# Mutational analysis of a nanobody against a RelE/ParE family toxin

The target is a type II toxin-antitoxin system RelE/ParE family toxin from Gammaproteobacteria.

Target sequence: MGNQSTTIRITKTFDNTVDSAISHLALYTNEDDVIDRVIALINHFETHVLDNPYIYSRCIELTQLGVASVREFNYDGFRILYEVQKNRDDSLTIEVLLLLLQNQSIQNQLIEHCLLYK

Starting nanobody, numbered sequentially along the chain: DVQLVESGGGSVQAGGSLRLSCAASGRTKRVFTMAWFRQAPGKEREFVVAIGRLDRDTSYADSVKGRFTISVDNAKDTVYLQMNSLKPEDTAVYYCAASKSLYPGLTIYDYWGLGTQVTVSS

The predicted pose of the binder on its target:
């Protein structure tokens, strides 16, 4: 846990899934409340994952598809999929890959947004 | 449904300072990134600086690093650009821009102000 530098890199695909999640939820509830939930989610994720990058479990669905490097953060009915990359200088980069609702299929979201880590 | 209004432009001698403001109004809660661009006469609009409203992460063009500082007051939905050590090549119309995107590699912004003129004399 020393003074190892850790940074967060938001992917274009994650940004797209955030927009999709807000648009979907806003159809049936107040958009400002949805935005507040997403803001709280992102802040909570960043705080915890910067402190402990490896603390959260690997994503089971992706592990079963042969991708074991992706971890899953769950909060308030959302799932954030991310990956921890060790850089050449031993610093860490957290690649933030997807935002899902807990009942959403990872396979359908990967097809829709065309993001594969491999 | 988001309006951006710049202010604080003017004329100043080289080496001087100016402070620009950009006030956002309307549906500002979904605005996650705010930025300044500039356009000199006869040139293409160029990126100056951006700030993320959630994490206050900043990104500066190399030409302004160390001289310009962006800050945000989220309670007022306003960003500020403090411009120090101004040079004649900083002369341009400065535009405020805003985006619903969290992605730091933005090339397209959703909302734009009308701009404010900055003129730096030799």
């Amino acid at each position: 846990m020393g003074n190892q530098s850790t940074t967060i890199r938001i992917t274009k695909t994650f940004d797209n899934t955030v927009d999709s999640a807000i648009s979907h939820l806003a159809l049936y509830t107040n958009e400002d409340d949805v935005i507040d939930r997403v803001i709280a989610l992102i802040n909570h994720f960043e705080t915890h994952v910067l402190d402990n990058p490896y603390i959260y479990s690997r994503c089971i669905e992706l592990t079963q598809l042969g991708v074991a490097s992706v971890r899953e953060f769950n909060y308030d009915g959302f799932r954030i999929l991310y990956e921890v990359q060790k850089n050449r200088d031993d610093s860490l980069t957290i690649e933030v890959l997807l935002l899902l609702l807990q009942n959403q299929s990872i396979q359908n979201q990967l097809i829709e947004h065309c993001l594969l880590y491999k | 449904d988001v309006q951006l209004v710049e202010s604080g432009g003017g004329s100043v001698q080289a080496g001087g300072s100016l402070r620009l403001s950009c006030a956002a109004s309307g549906r500002t809660k979904r605005v996650f990134t705010m930025a300044w661009f500039r356009q000199a006469p006869g040139k293409e609009r160029e990126f100056v600086v951006a700030i993320g409203r959630l994490d206050r992460d900043t990104s500066y063009a190399d030409s302004v690093k160390g001289r310009f500082t962006i800050s945000v007051d989220n309670a007022k939905d306003t960003v500020y650009l403090q411009m120090n050590s101004l040079k004649p090549e900083d002369t341009a119309v400065y535009y405020c821009a805003a985006s619903k995107s969290l992605y730091p590699g933005l090339t397209i912004y959703d909302y734009w102000g009308l701009g404010t003129q900055v003129t730096v004399s030799s």

All structures here are computed, and every effect on binding is a prediction drawn from them, not a measurement.

## The CDR3 loop

The first variant is Leu102Val + Tyr103Gly. Binder Leu102 packs against target Ile10, Phe14, Val18 and Ile42 and makes a backbone hydrogen bond to Asp15, while Tyr103 lies against target Thr11, Lys12 and Asp15. The modelled interaction gets much weaker, and no reliable binding pose emerges. Shrinking both side chains probably removes too much packing, though their effects cannot be separated.

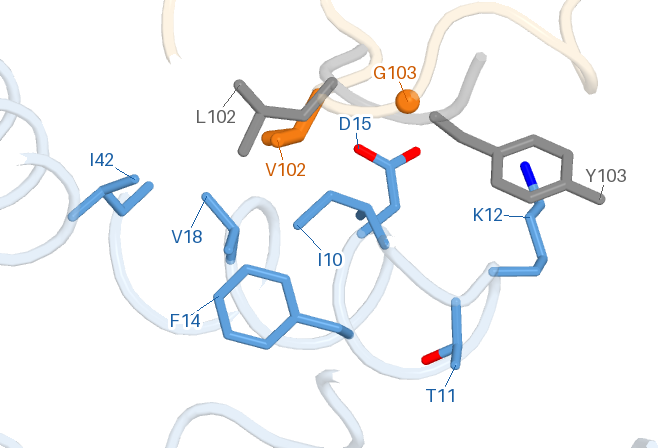
Leu102Val + Tyr103Gly near target Ile10, Phe14 and Asp15, with old side chains gray, new ones orange and target residues blue. These views use one predicted model apiece and draw its polar contacts as dashes; the discussion ignores those that don't recur across predictions.

Ser101Trp + Tyr103Arg replaces a serine hydrogen-bonded to target Asp15 along with the same tyrosine. Against the starting design, this gives a far weaker modelled interaction. Placement is again uncertain. Tryptophan may be too bulky, or arginine a poor substitute for the ring beside target Lys12.

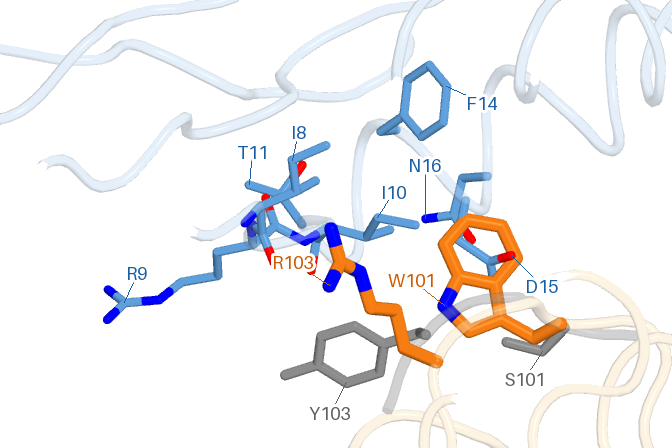
Ser101Trp + Tyr103Arg laid onto the earlier design's pose, near target Thr11, Phe14 and Asp15.

Leu106Thr changes a residue with no consistent target contact. The modelled interaction is essentially unchanged. Threonine also stays clear of the target, and the starting design remains the current lead.

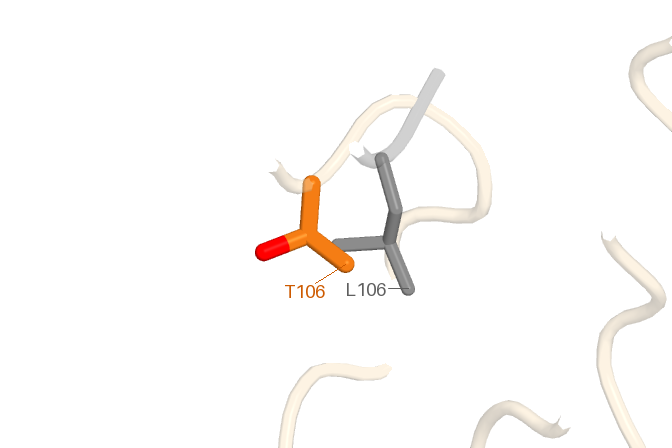
Leu106Thr, with no target residue close enough to be drawn.

## Positions in CDR1 and CDR3

Thr33Ile alters a CDR1 residue that does not steadily touch the target. The result is a much weaker modelled interaction. Isoleucine makes no steady contact either, but binder Arg30 loses its salt bridge to target Glu31 and binder Phe32 leaves target Ile39. Binder Asp55 also moves away from the like charge of target Glu46. The larger, nonpolar side chain may disturb how the loops sit.

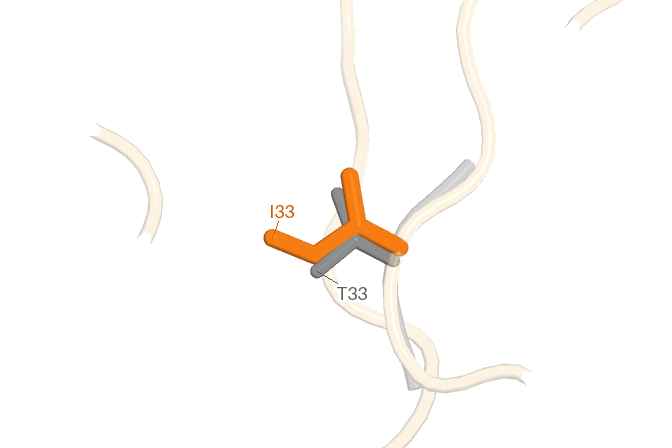
Thr33Ile, with no target residue near enough to show.

Pro104Leu replaces a CDR3 proline that grazes target Ile10. The modelled interaction gets stronger, and this variant becomes the current lead. Leucine has no stable target contact, so contacts do not explain the gain. Removing proline's backbone constraint might let the loop settle more favorably.

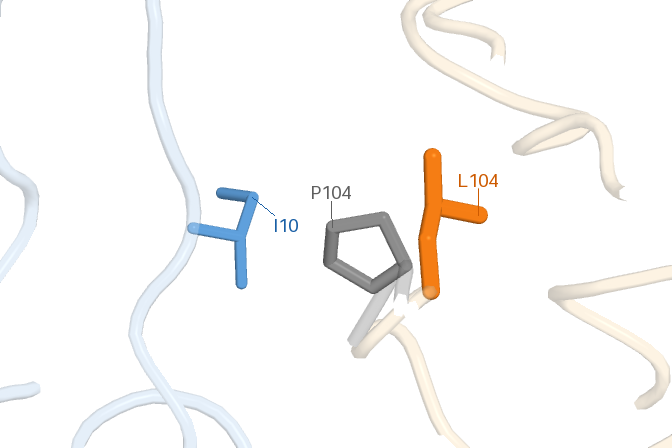
Pro104Leu beside target Ile10.

Lys29Pro changes a CDR1 lysine that lies along target Asp32, Ile35 and Asp36 and forms a salt bridge with Asp36. Relative to the current lead, the modelled interaction weakens sharply. The nanobody finds no dependable pose. Proline cannot bond to the aspartate through its side chain and may also distort the loop.

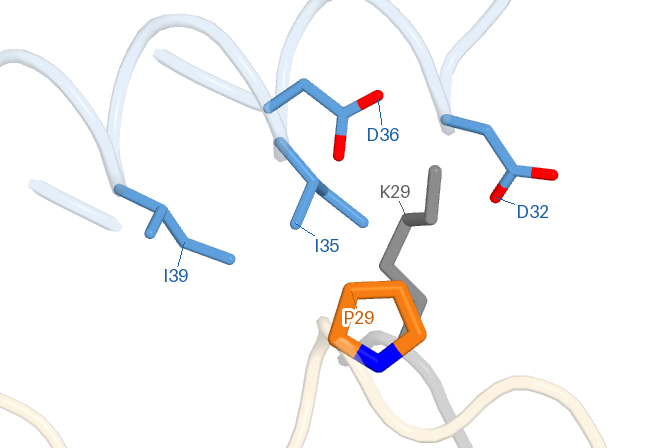
Lys29Pro near target Asp32, Ile35, Asp36 and Ile39.

In Phe32Leu + Leu106Pro, the original phenylalanine rests on target Ile35 and Ile39, and the original leucine now brushes target Lys12. This pair makes the modelled interaction much weaker. With the pose uncertain, either reduced cover of the isoleucines or a constrained CDR3 backbone could be responsible.

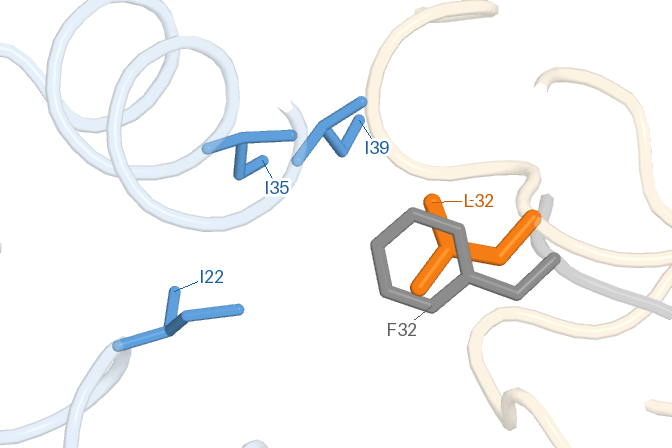
Phe32Leu near target Ile22, Ile35 and Ile39.

## CDR2 and the other loops

Asp57Glu + Leu106Thr combines a change to a CDR2 aspartate, in slight contact with target Ile8, with one to the leucine near target Lys12. A stronger modelled interaction results, and both mutations enter the current lead.

Glu57 lightly touches target Thr7 and Ile8, while Thr106 makes no steady contact. Binder Lys29, Phe32 and Leu54 lose packing against target Asp32, Ile35 and Ile39, respectively, so the contacts offer no clear explanation. The earlier neutral result for Leu106Thr hints at a role for the longer glutamate, but neither mutation is tested alone in this background.

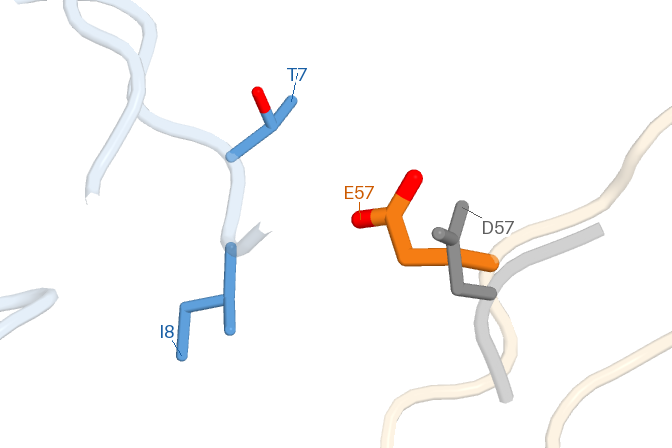
Asp57Glu beside target Thr7 and Ile8.

Thr33Ile is next applied to the current lead, where the threonine still lacks a steady target contact. The modelled interaction gets weaker. Isoleucine adds no contact, and binder Lys29 stops packing against target Asp36. As before, the effect appears indirect, suggesting that Thr33 helps position CDR1.

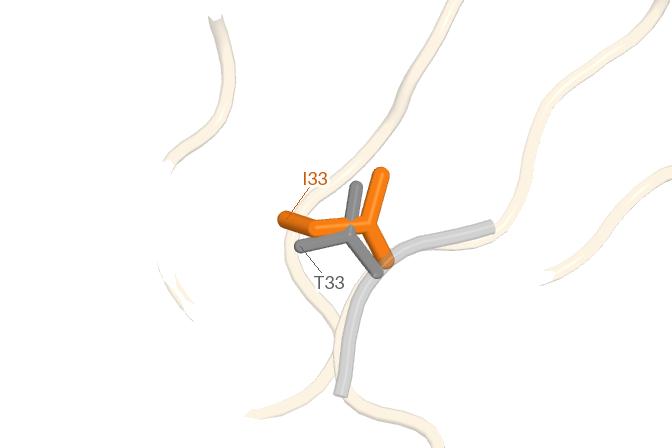
Thr33Ile, shown without target residues because none is close enough.

Asp55Thr replaces a CDR2 aspartate at the fringe of target Ile8, Ile10 and Glu46. Here the modelled interaction strengthens, and the mutation is carried forward.

Thr55 packs against both isoleucines of the target strand. Binder Leu54 regains target Ile39, while Glu57 now lies against target Arg9 and hydrogen-bonds to the backbone of Ile10. Threonine's methyl group probably suits this nonpolar surface, and removing a negative charge near Glu46 may let CDR2 sit closer.

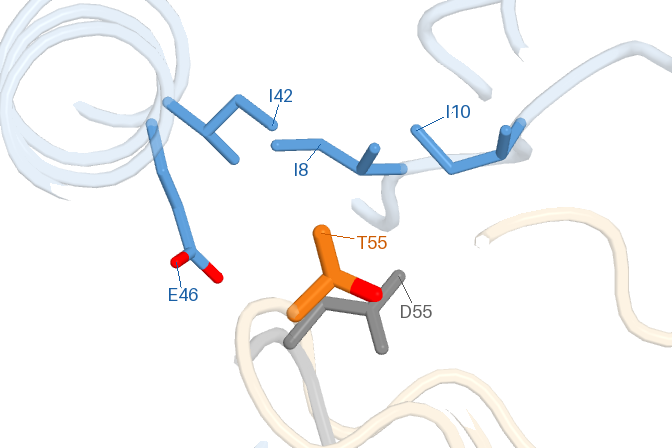
Asp55Thr among target Ile8, Ile10, Ile42 and Glu46.

## Contacts with the target helices

Lys29Leu substitutes the lysine that, in the current lead, packs against target Ile35 and Asp36 and pairs with the latter's charge. The modelled interaction becomes much weaker. Leucine only skims Ile35, and binder Leu102 loses its packing against target Asp15. A nonpolar side chain probably leaves Asp36 without a partner.

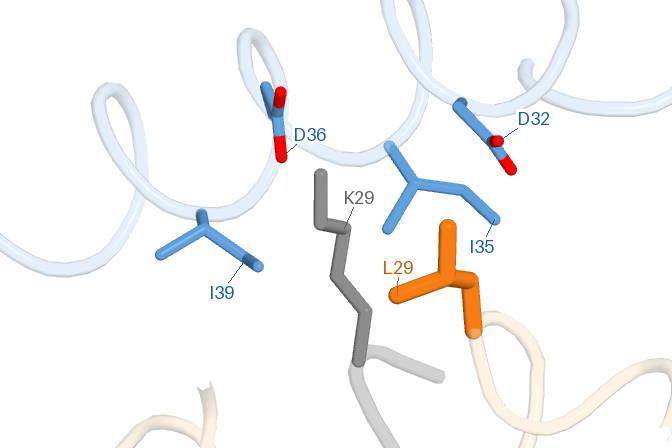
Lys29Leu near target Asp32, Ile35, Asp36 and Ile39.

Arg27Ser + Tyr103Val changes a CDR1 arginine salt-bridged to target Asp32 and the tyrosine covering target Thr11, Lys12 and Asp15. Together they weaken the modelled interaction.

Ser27 has no steady contact, and Val103 touches target Ile10 and Asp15 but not Thr11 or Lys12. Binder Lys29 shifts from target Ile35 toward Asp32, and Thr55 loses both strand isoleucines. The missing ring, the missing salt bridge or both could account for the decline.

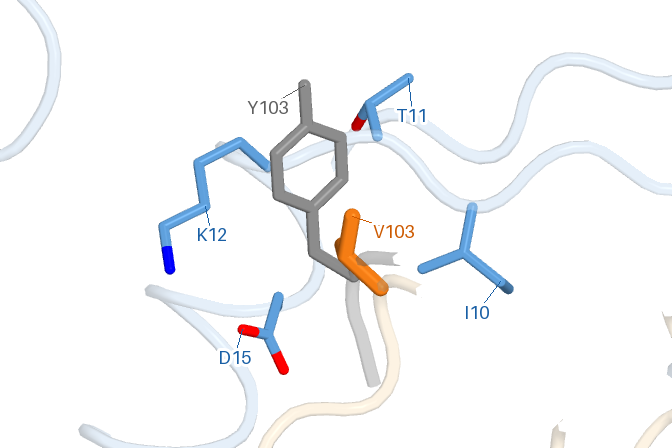
Tyr103Val near target Ile10, Thr11, Lys12 and Asp15.

Tyr103Trp changes only the ring lying against target Thr11, Lys12 and Asp15. The modelled interaction holds about level. Tryptophan covers the same residues, suggesting that a broad aromatic face matters more than the tyrosine hydroxyl. The current lead keeps tyrosine.

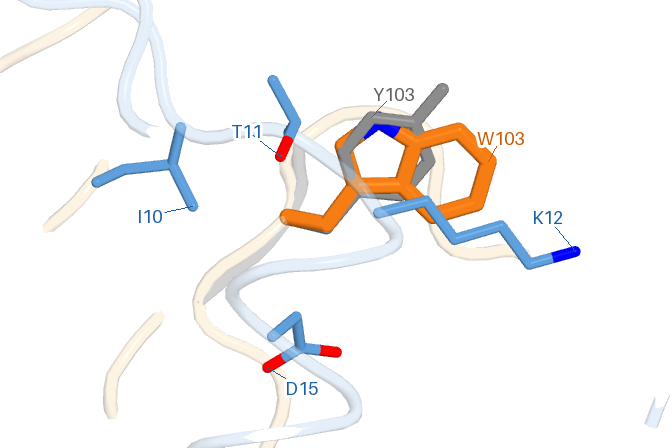
Tyr103Trp near target Ile10, Thr11, Lys12 and Asp15.

Tyr103Leu places an aliphatic side chain at that same contact. It yields a weaker modelled interaction. Leucine retains the tyrosine's partners and adds target Ile10, but binder Lys29, Phe32 and Thr55 lose contact with target Ile35, Ile39 and Ile8, respectively. A flat ring may seat the whole nanobody better than a branched chain does.

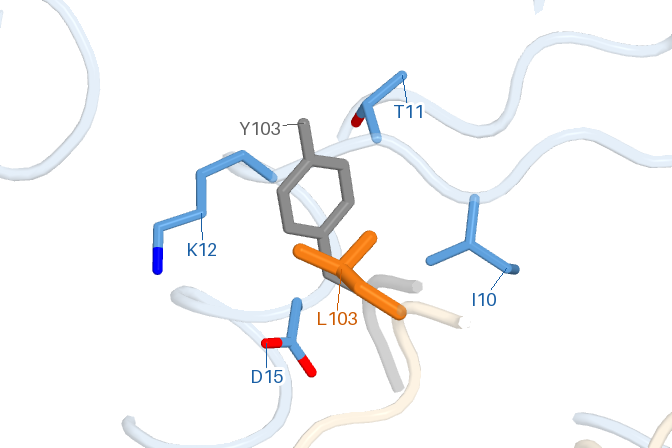
Tyr103Leu near target Ile10, Thr11, Lys12 and Asp15.

Arg27Asn replaces the arginine paired with target Asp32. Little changes in the modelled interaction, and the mutation is not retained. Asparagine makes no steady contact, so this salt bridge appears dispensable. That points toward valine as the cost in Arg27Ser + Tyr103Val, although serine is never tested alone.

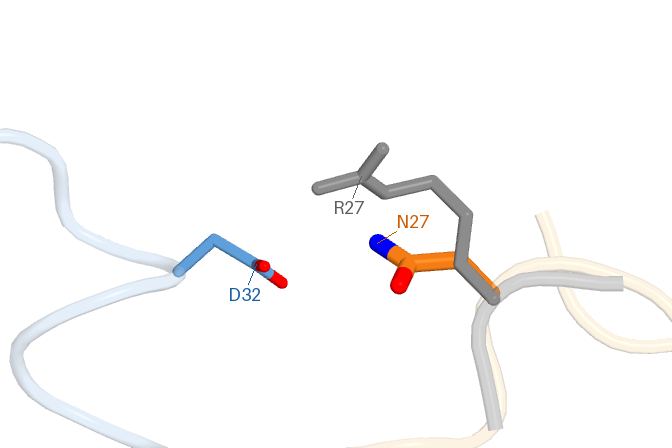
Arg27Asn near target Asp32.

Lys29Gln exchanges the lysine on target Ile35 and Asp36 for a neutral amide. The modelled interaction stays about as strong, and the current lead stands. Glutamine packs against target Asp32 and Ile35 and hydrogen-bonds to Asp36 and the Asp32 backbone. These bonds apparently make up for the salt bridge.

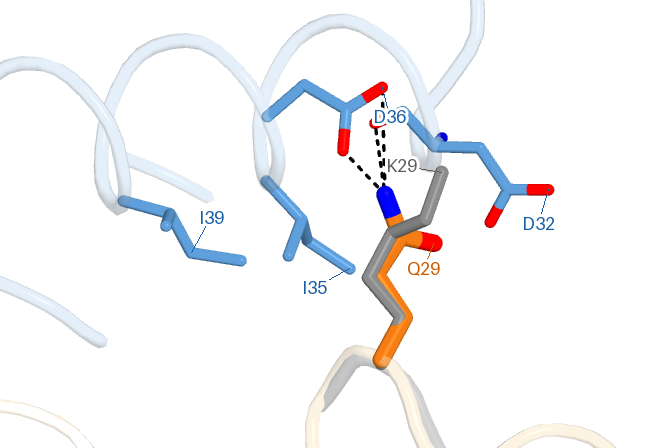
Lys29Gln near target Asp32, Ile35, Asp36 and Ile39.

Lys29Arg puts a different positive group at the same contact with target Ile35 and Asp36. There is no appreciable change in the modelled interaction, so lysine stays. Arginine preserves the salt bridge and packing while also touching target Asp32. With the glutamine, leucine and proline results, this suggests a need for a long side chain ending in a hydrogen-bond donor.

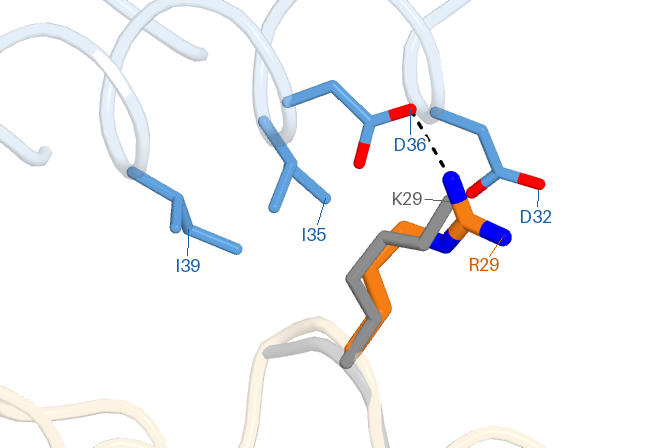
Lys29Arg near target Asp32, Ile35, Asp36 and Ile39.

## The resulting interface

The best design overall is Asp55Thr + Asp57Glu + Pro104Leu + Leu106Thr. Its modelled interaction is much stronger than that of the starting nanobody, and its interface is predicted with confidence.

Final nanobody: DVQLVESGGGSVQAGGSLRLSCAASGRTKRVFTMAWFRQAPGKEREFVVAIGRLTRETSYADSVKGRFTISVDNAKDTVYLQMNSLKPEDTAVYYCAASKSLYLGTTIYDYWGLGTQVTVSS

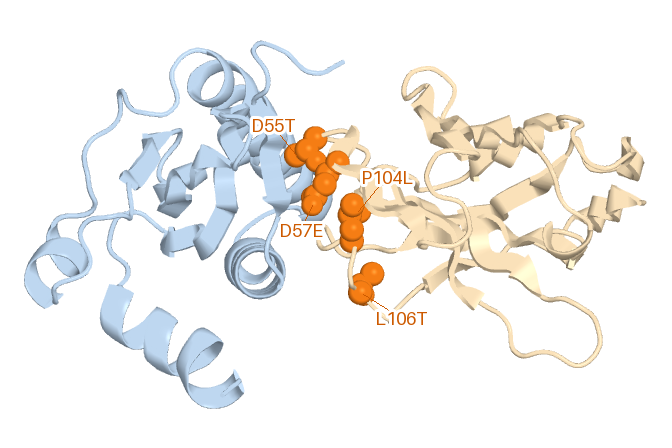
The final complex, with the target pale blue, the binder pale orange and side chains that differ from the start as orange spheres.

The predictions favor nonpolar cover of the target's hydrophobic helix faces, with polar partners for the surrounding acids. Binder Leu102 sits against target Phe14, Val18 and Ile42, Phe32 against Ile39, and Leu54 against Ile39 and Ile42. Binder Ser101 and the Leu102 backbone hydrogen-bond to target Asp15, while Arg30 pairs with target Asp19 and lies on Ile22 and Ile35. None of these binder residues is mutated alone, so their individual importance is inferred.

Single mutations give firmer guidance. The predictions favor tyrosine or tryptophan at binder position 103, over target Thr11, Lys12 and Asp15, and lysine, arginine or glutamine at 29, facing target Asp36. Along the target strand from Ile8 to Ile10, they favor uncharged threonine at 55, with Glu57 reaching the strand's backbone. Leucine is preferred to proline at 104, while position 27 tolerates losing its charge to asparagine. The predictions argue against leucine or proline at 29, isoleucine at 33, replacing the ring at 103 with an aliphatic side chain, and aspartate at 55 beside target Glu46.